# Designing a binder for the tryptophan-rich face of an iron chaperone

The target is an iron chaperone from Auritidibacter, possibly one domain of the full protein. The chosen site poses a mixed chemical problem. Two exposed tryptophans and a patch of small and greasy strand residues want to be covered by nonpolar side chains, yet the loops around them carry charges and backbone polar groups that need suitable partners. A good binder must bury the first without neglecting the second. No laboratory measurements inform what follows: the structures and the effects on binding are all computational predictions.

Target sequence: MSAAIVTFQDYLELIADTEHQEKFVALVRSTEAMHAGLTVEIKWNTPMLTLGGTFIIAFSVAKTHIAVGPELVILEQFRARVSEAGYQSTKSQFTIPWDAEVNWSLLREMVEQTIMLKKGSKTFWYAG

Starting binder sequence: DDEDDELIKNLVKEFREELKNKGVTVEVDSDGRFIFKLPNGKYITVEPDDAWFALQEIYQEQQ

Predicted complex (target, then binder):
């Protein structure tokens, strides 16, 4: 059996810097706690929060930041607010530098809006 | 590095399985980046840590 990233703990073991690991865990777990039923899963070597089998939001680490990946339509809806929070963004993600404060109200609103948008979804990704 | 190579091979396998019915091919270039070749001729090239973001773009292109 080849080595694989199967659990959230497996992913965390890839983060060598202890303070980065602690911040990342806090981010993911606090976001998971924002709505009953959110579950952390590893898909494509990446921690993802799902609700009832549908994708809500993903997190990954890089050398200088945490990358946060909501649905594309949700990131576009919140892009001005992401910028106002001081975060850089691309088409598909925004980034929280390791030394930056996490904007919890922004994350909560994004998560809640995604859950509302995808209520009743039968697909992992947003279909439309 | 054998463990890193195995992680990449497993990730390529997962992407190929996810995309097998969509006509997308998945390769890794000599710089270690993932290349997704879409049936419309478009290429999406991403670093391994960011490869999963490409799935959202690929699904958008298929709509």
């Amino acid at each position: 059996m080849s080595a694989a990233i199967v659990t959230f703990q497996d992913y965390l073991e890839l983060i060598a810097d202890t303070e980065h690991q602690e911040k990342f865990v806090a981010l993911v777990r606090s976001t998971e706690a924002m709505h009953a039923g959110l579950t952390v899963e590893i898909k494509w070597n990446t921690p993802m929060l799902t609700l009832g089998g549908t994708f809500i939001i993903a997190f990954s680490v890089a050398k200088t930041h945490i990358a946060v990946g909501p649905e594309l339509v949700i990131l576009e809806q919140f892009r001005a607010r992401v910028s106002e929070a001081g975060y850089q963004s691309t088409k598909s993600q925004f980034t929280i530098p390791w030394d930056a404060e996490v904007n919890w109200s922004l994350l909560r609103e994004m998560v809640e809006q995604t859950i509302m948008l995808k209520k009743g979804s039968k697909t992992f990704w947003y279909a439309g | 590095d054998d463990e890193d190579d195995e992680l990449i091979k497993n990730l390529v396998k997962e992407f190929r399985e996810e995309l097998k019915n969509k006509g997308v091919t998945v390769e890794v270039d000599s710089d270690g980046r993932f290349i997704f070749k879409l049936p419309n001729g478009k290429y999406i090239t991403v670093e391994p840590d960011d490869a999963w973001f490409a799935l959202q773009e690929i699904y958008q292109e298929q709509q």

The binder is a 63-residue miniprotein that meets the target with two helices. In the starting model, helix 1 places Leu7 against target Ala3, Ala4 and Ile5, while Leu11, Glu14, Phe15 and Glu18 line up along target Trp44. Helix 2 sets Trp52 over the strand residues Thr46, Met48, Phe55, Ala58 and Gly69. Farther along, Leu55, Gln56 and Tyr59 reach target Trp125. Each trial below is compared with the reference, meaning the best design so far.

## Trial 1: leucine in place of Phe15, tryptophan in place of Tyr59

This pair of substitutions is predicted to be strongly beneficial, and both were carried into the reference. On helix 1, Phe15 had lain against target Trp44, and Leu15 kept that contact with a smaller side chain. On helix 2, Tyr59 had touched only target Trp125; Trp59 also reached Thr123, and its side chain hydrogen-bonded to the backbone of Tyr126. The larger aromatic surface at 59 probably helped, but the two changes came together and the gain can't be divided between them.

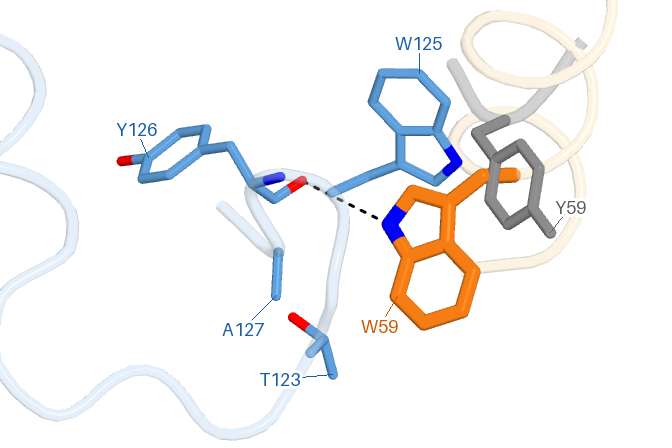
Close-up of tryptophan in place of Tyr59, with the old side chain in gray, the new one in orange and target residues Thr123, Trp125, Tyr126 and Ala127 in blue. Each close-up shows one of several predicted models, with close polar atoms joined by dashes; a bond that most other predictions lack is treated as absent in the text.

## Trial 2: histidine in place of Leu7

The substitution is predicted to be neutral, and the reference kept Leu7. Near the start of helix 1, Leu7 made nonpolar contact with target Ala3, Ala4 and Ile5. His7 stayed beside Ala3 and Ile5, lost Ala4, and gained a side-chain hydrogen bond to the backbone of Ala3. A plausible reading is that the new polar contact offset the lost greasy one.

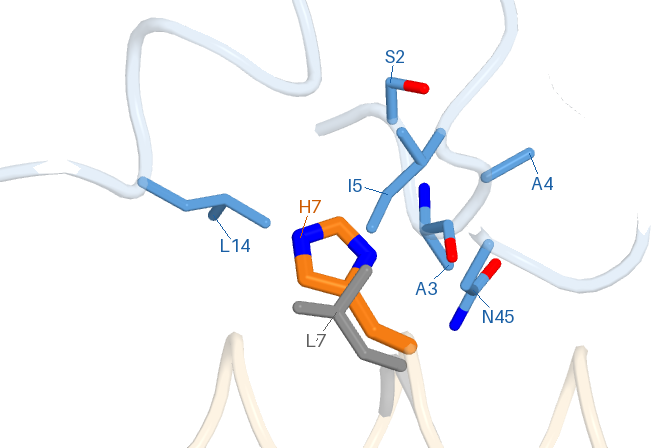
Close-up of histidine in place of Leu7, near target residues Ala3, Ala4 and Ile5.

## Trial 3: tyrosine in place of Leu55

Predicted affinity fell sharply, so Leu55 stayed. This helix 2 residue rested on target Trp44, and Tyr55 touched both Trp44 and Trp125. Nearby, Asp50 and Trp52 even gained hydrogen bonds to target Gln93 and Thr46, while Leu11 lost its contact with Asn45. Contacts alone don't explain so large a drop; a bulkier, partly polar side chain may simply be costly in this position between the two tryptophans.

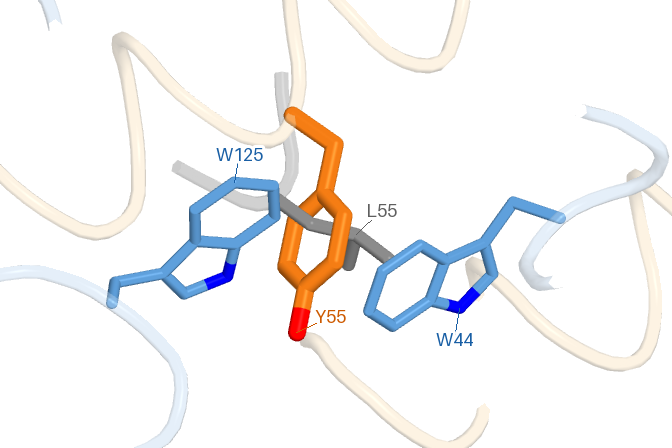
Close-up of tyrosine in place of Leu55, with target residues Trp44 and Trp125.

## Trial 4: phenylalanine in place of Leu11

This one is predicted to be deleterious, and Leu11 was retained. In the middle of helix 1, Leu11 contacted target Trp44 and Asn45, and Phe11 did the same. What changed was the company: Glu14 and Leu15 both lost their contacts with Trp44. The larger ring may have claimed space that its neighbors had been sharing.

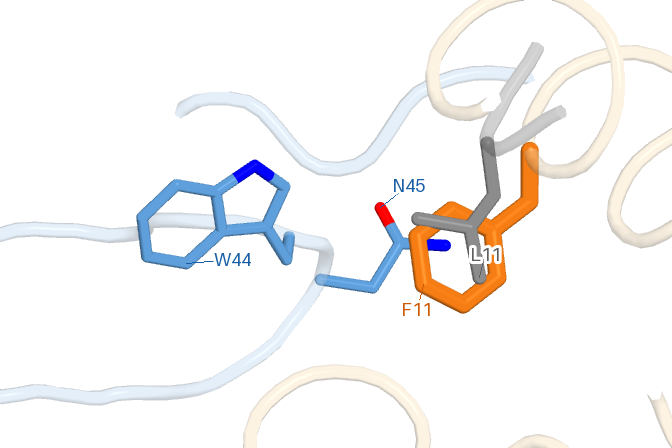
Close-up of phenylalanine in place of Leu11, with target residues Trp44 and Asn45.

## Trial 5: tryptophan in place of Leu15

The prediction here is strongly harmful, and the reference was unchanged. Leu15 sat against target Trp44 one helical turn beyond Leu11. With Trp15, the modelling gave no dependable placement of the binder, so no new contacts can be read. The likeliest inference is one of size: the much larger side chain was hard to fit at this point.

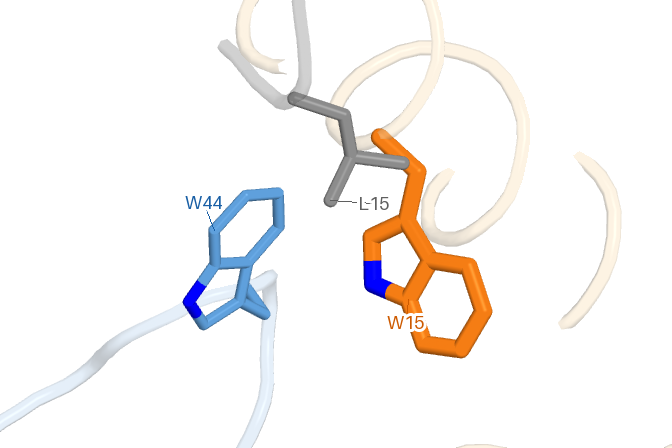
Close-up of tryptophan in place of Leu15, with target residue Trp44.

## Trial 6: phenylalanine in place of Trp59

Predicted affinity fell, and Trp59 remained. On helix 2, Trp59 touched target Thr123 and Trp125 and hydrogen-bonded through its side chain to the backbone of Tyr126. Phe59 kept only Trp125. Gln56 and Gln60 picked up hydrogen bonds to the Pro70 backbone and to Glu71, but these did not make up the difference. Phenylalanine offers a smaller surface and no hydrogen-bonding group, which fits the predicted loss.

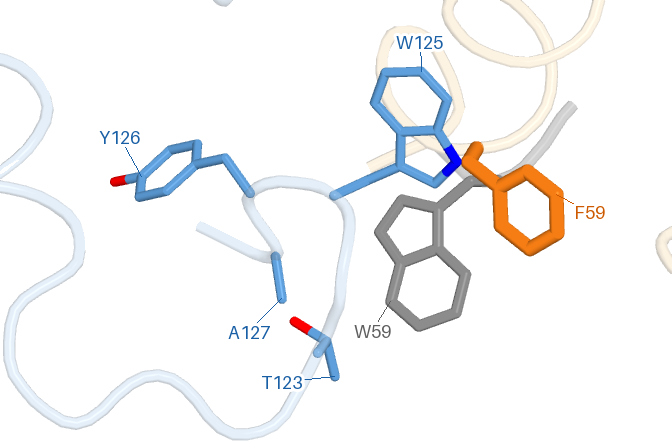
Close-up of phenylalanine in place of Trp59, with target residues Thr123, Trp125 and Tyr126.

## Trial 7: proline in place of Glu14

This substitution is predicted to be severely deleterious, and Glu14 stayed in place. Glu14 lies mid-helix and had touched target Trp44. Pro14 left the binder without a trustworthy modelled position. Proline commonly disrupts the middle of a helix, and helix 1 carries a whole row of contacts, so damage to the scaffold is the probable cause.

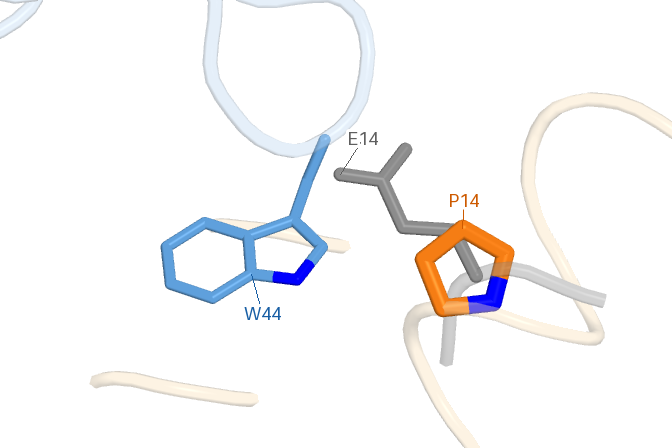
Close-up of proline in place of Glu14, with target residue Trp44.

## Trial 8: tryptophan in place of Leu11

The change is predicted to be very harmful, and Leu11 was kept again. Leu11 had bridged target Trp44 and Asn45; with Trp11, the model no longer settled on a reliable arrangement. Phenylalanine had already cost predicted affinity here, so the still larger tryptophan points the same way: extra bulk seems poorly tolerated at position 11.

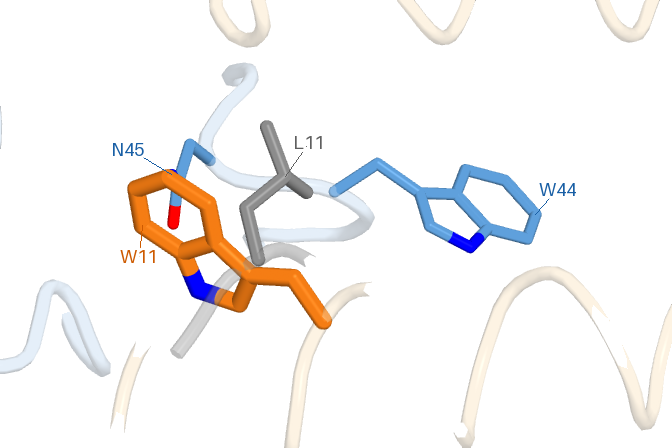
Close-up of tryptophan in place of Leu11, with target residues Trp44 and Asn45.

## Trial 9: leucine in place of Glu18

The outcome is predicted to be deleterious, and Glu18 remained. Toward the end of helix 1, Glu18 lay against target Trp44, and Leu18 preserved that contact. Leu55 even gained one with Trp125. The listed contacts therefore don't account for the loss, although removing a charged group is the obvious chemical difference.

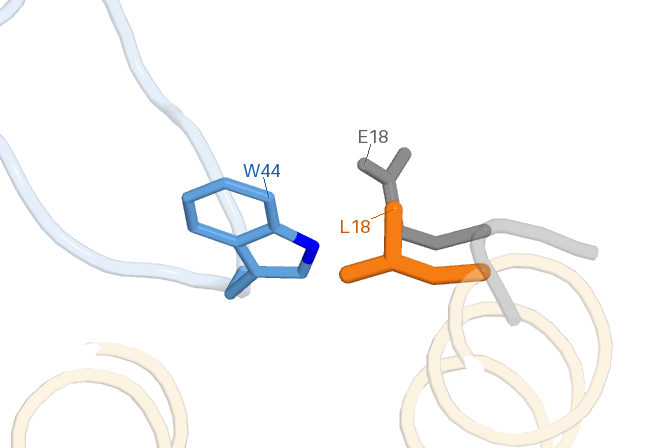
Close-up of leucine in place of Glu18, with target residue Trp44.

## Trial 10: histidine in place of Gln60

Here the substitution is predicted to be beneficial, and His60 joined the reference. Near the end of helix 2, Gln60 had only a loose contact with target Leu72. His60 came close to Glu71, Leu72 and Tyr126, though each contact was slight. A side chain both aromatic and polar may suit such mixed surroundings, but the evidence for that is thin.

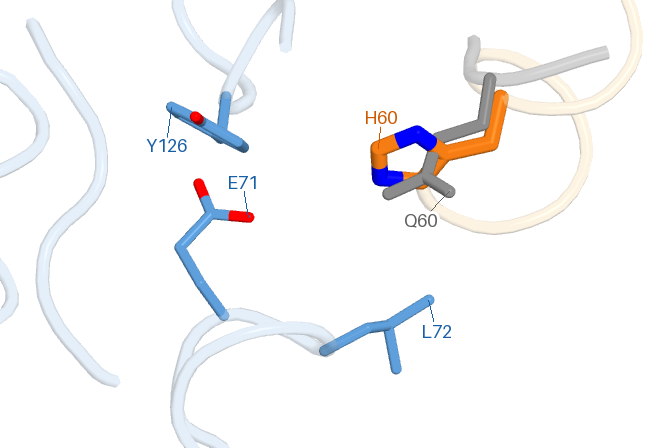
Close-up of histidine in place of Gln60, with target residues Glu71, Leu72 and Tyr126.

## Trial 11: phenylalanine in place of Leu15

Predicted affinity dropped steeply, so Leu15 was kept. Phe15 still met target Trp44, and Trp52, Phe53 and Glu57 gained contacts with Trp125, Ala67 and Lys91. Against that, Glu14 lost Trp44, Gln56 lost a hydrogen bond to Glu71, and Trp59 lost Thr123. As with tryptophan at this position, the larger ring appears to fit less well than leucine.

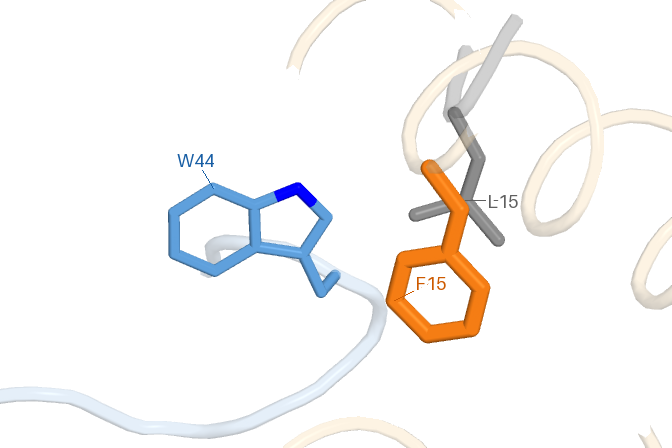
Close-up of phenylalanine in place of Leu15, with target residue Trp44.

## Trial 12: histidine in place of Asp49

This is predicted to be helpful, and His49 was carried forward. Asp49, at the start of helix 2, had come only loosely near target Thr46 and Val61. His49 kept just the faint approach to Thr46. The contacts give no reason for the gain; the substitution does remove a negative charge, but whether that matters is uncertain.

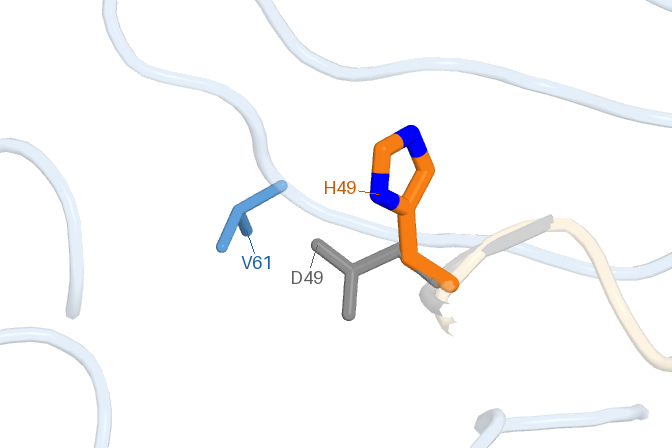
Close-up of histidine in place of Asp49, with target residue Val61.

## Trial 13: tyrosine in place of Trp59

The change is predicted to be strongly deleterious, leaving Trp59 in the reference. By now Trp59 touched target Thr123, Trp125, Tyr126 and Ala127, whereas Tyr59 held on to Trp125 alone. Tyrosine has a hydroxyl that phenylalanine lacks, yet both lost ground, which suggests that the broad surface of tryptophan is what counts.

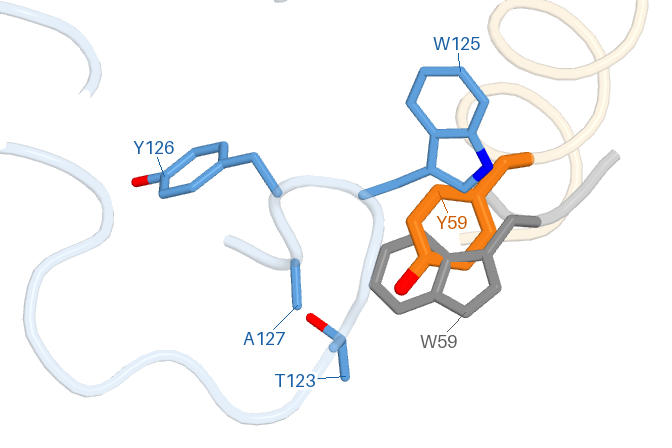
Close-up of tyrosine in place of Trp59, with target residues Thr123, Trp125, Tyr126 and Ala127.

## Trial 14: phenylalanine in place of Leu7, alanine in place of Glu18

Together these substitutions are predicted to be very harmful, and neither was kept. Leu7 had covered target Ala3, Ala4 and Ile5; Phe7 touched Ile5 and Asn45 instead. Ala18 still reached Trp44. The whole binder shifted, and Trp52 lost Gly69 and Gln93. Poor accommodation of the larger Phe7 could have contributed, but the pair can't be separated.

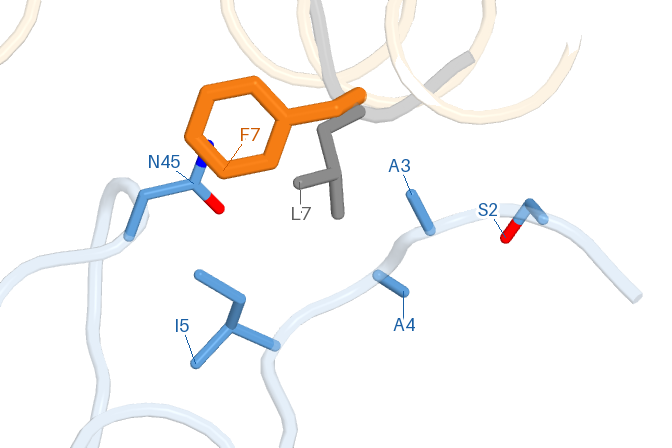
Close-up of phenylalanine in place of Leu7, with target residues Ala3, Ala4, Ile5 and Asn45.

## Trial 15: methionine in place of Glu3, phenylalanine in place of Gln56

The combination is predicted to be deleterious, and the reference stood. On helix 1, Glu3 had touched target Met1, while Met3 moved to Leu14. On helix 2, Gln56 had hydrogen-bonded to Glu71 and lain against Leu72 and Trp125; Phe56 touched all three but could not hydrogen-bond through its side chain. The salt bridge between Glu57 and target Lys91 also disappeared. Lost polar pairing may explain the fall, with the share of each substitution unknown.

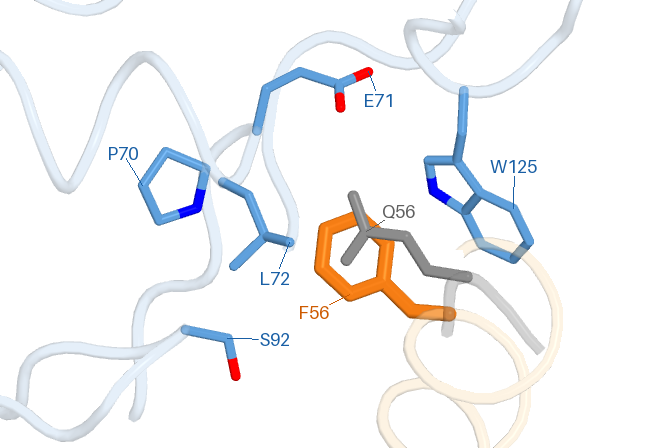
Close-up of phenylalanine in place of Gln56, with target residues Glu71, Leu72 and Trp125.

## Trial 16: glutamine in place of Glu14, phenylalanine in place of Trp52

This pair is predicted to be beneficial, and both substitutions entered the reference. Glu14 had barely met target Trp44. Gln14 lay against it, with one hydrogen bond from its side chain to the Trp44 backbone and another involving its own backbone. Phe52 gave up Trp52's contacts with Gly69 and Gln93, gained Phe55, and kept Trp44, Thr46, Met48, Ala58 and Trp125. The closer engagement of Trp44 may have outweighed losses elsewhere, including the Glu57 salt bridge with Lys91, but neither change was tested alone.

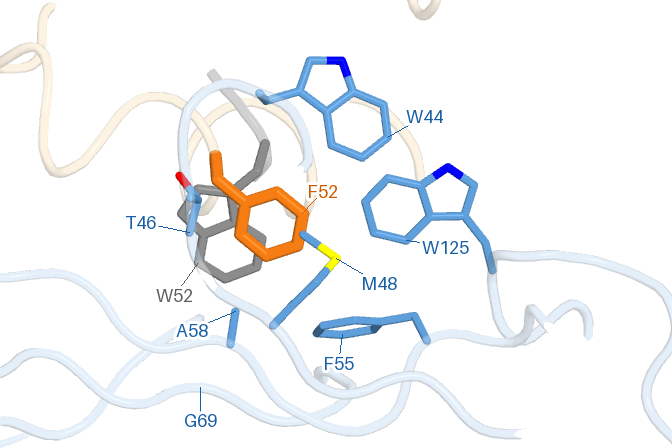
Close-up of phenylalanine in place of Trp52, with target residues Trp44, Thr46, Met48, Phe55, Ala58, Gly69 and Trp125.

## Trial 17: arginine in place of Lys13

The substitution is predicted to be neutral, and Lys13 stayed. Neither Lys13 nor Arg13, on helix 1, made a steady contact with the target. Both are positively charged, so little difference would be expected.

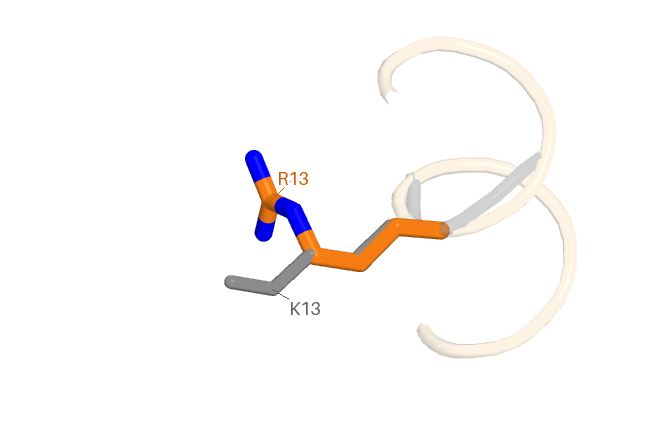
Close-up of arginine in place of Lys13, where no target residue is close enough to be drawn.

## Trial 18: aspartate in place of Gln56

Predicted affinity fell sharply, and Gln56 was retained. Its side chain had hydrogen-bonded to the backbone of target Pro70 and rested on Leu72 and Trp125. Asp56 kept only Trp125 and brought a negative charge near target Glu71. Gln14 also lost its contacts with Trp44. Repulsion between like charges, along with the lost hydrogen bond, is a reasonable explanation.

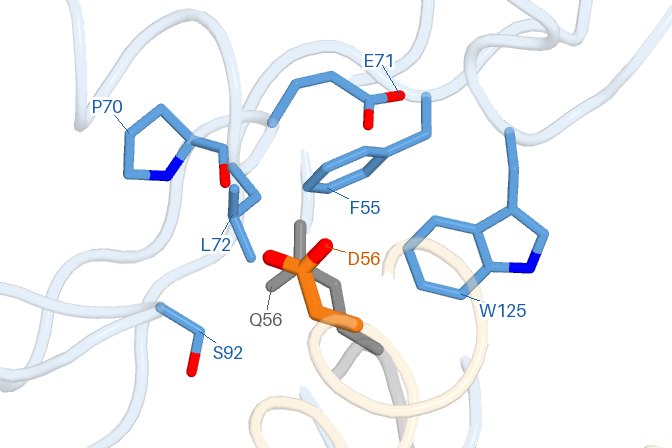
Close-up of aspartate in place of Gln56, with target residues Pro70, Glu71, Leu72 and Trp125.

## The best design and what this target wants

The best design is the reference from Trial 16, with Gln14, Leu15, His49, Phe52, Trp59 and His60. Its affinity is predicted to be far higher than that of the starting binder.

Final binder sequence: DDEDDELIKNLVKQLREELKNKGVTVEVDSDGRFIFKLPNGKYITVEPHDAFFALQEIWHEQQ

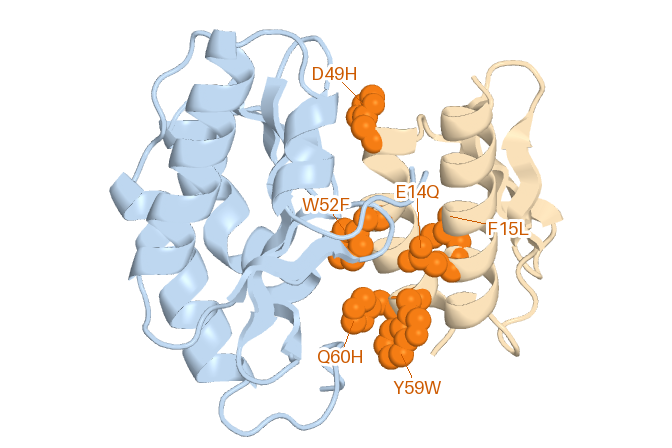
The whole final complex, with the target in pale blue, the binder in pale orange and the side chains that differ from the start shown as orange spheres.

The predictions favor a helix 1 that covers target Trp44 with compact nonpolar side chains. Leucine is preferred at binder positions 11 and 15, where both phenylalanine and tryptophan did worse. Position 7 is less settled: histidine matched leucine, and phenylalanine was tried only alongside another change. Glutamine at 14 looks promising but arrived with Phe52, while proline there should be avoided. Glutamate is the better-supported choice at 18, since leucine lowered predicted affinity.

On helix 2, position 59 calls for tryptophan beside target Trp125, as both smaller aromatics fell short. Position 55 favors leucine over tyrosine. Position 52 needs an aromatic side chain over the strand patch, as far as the two tried can show. Position 56 suits a neutral side chain able to hydrogen-bond near Pro70 and Glu71; aspartate was clearly disfavored, and the case against phenylalanine is clouded by its partner substitution. Histidine was favored at 49 and 60, for reasons the contacts leave largely open.

The broader lesson is to match size as well as polarity. Around these tryptophans, a larger aromatic helped where it found more surface to cover, and it was predicted to hurt where a compact leucine already fit.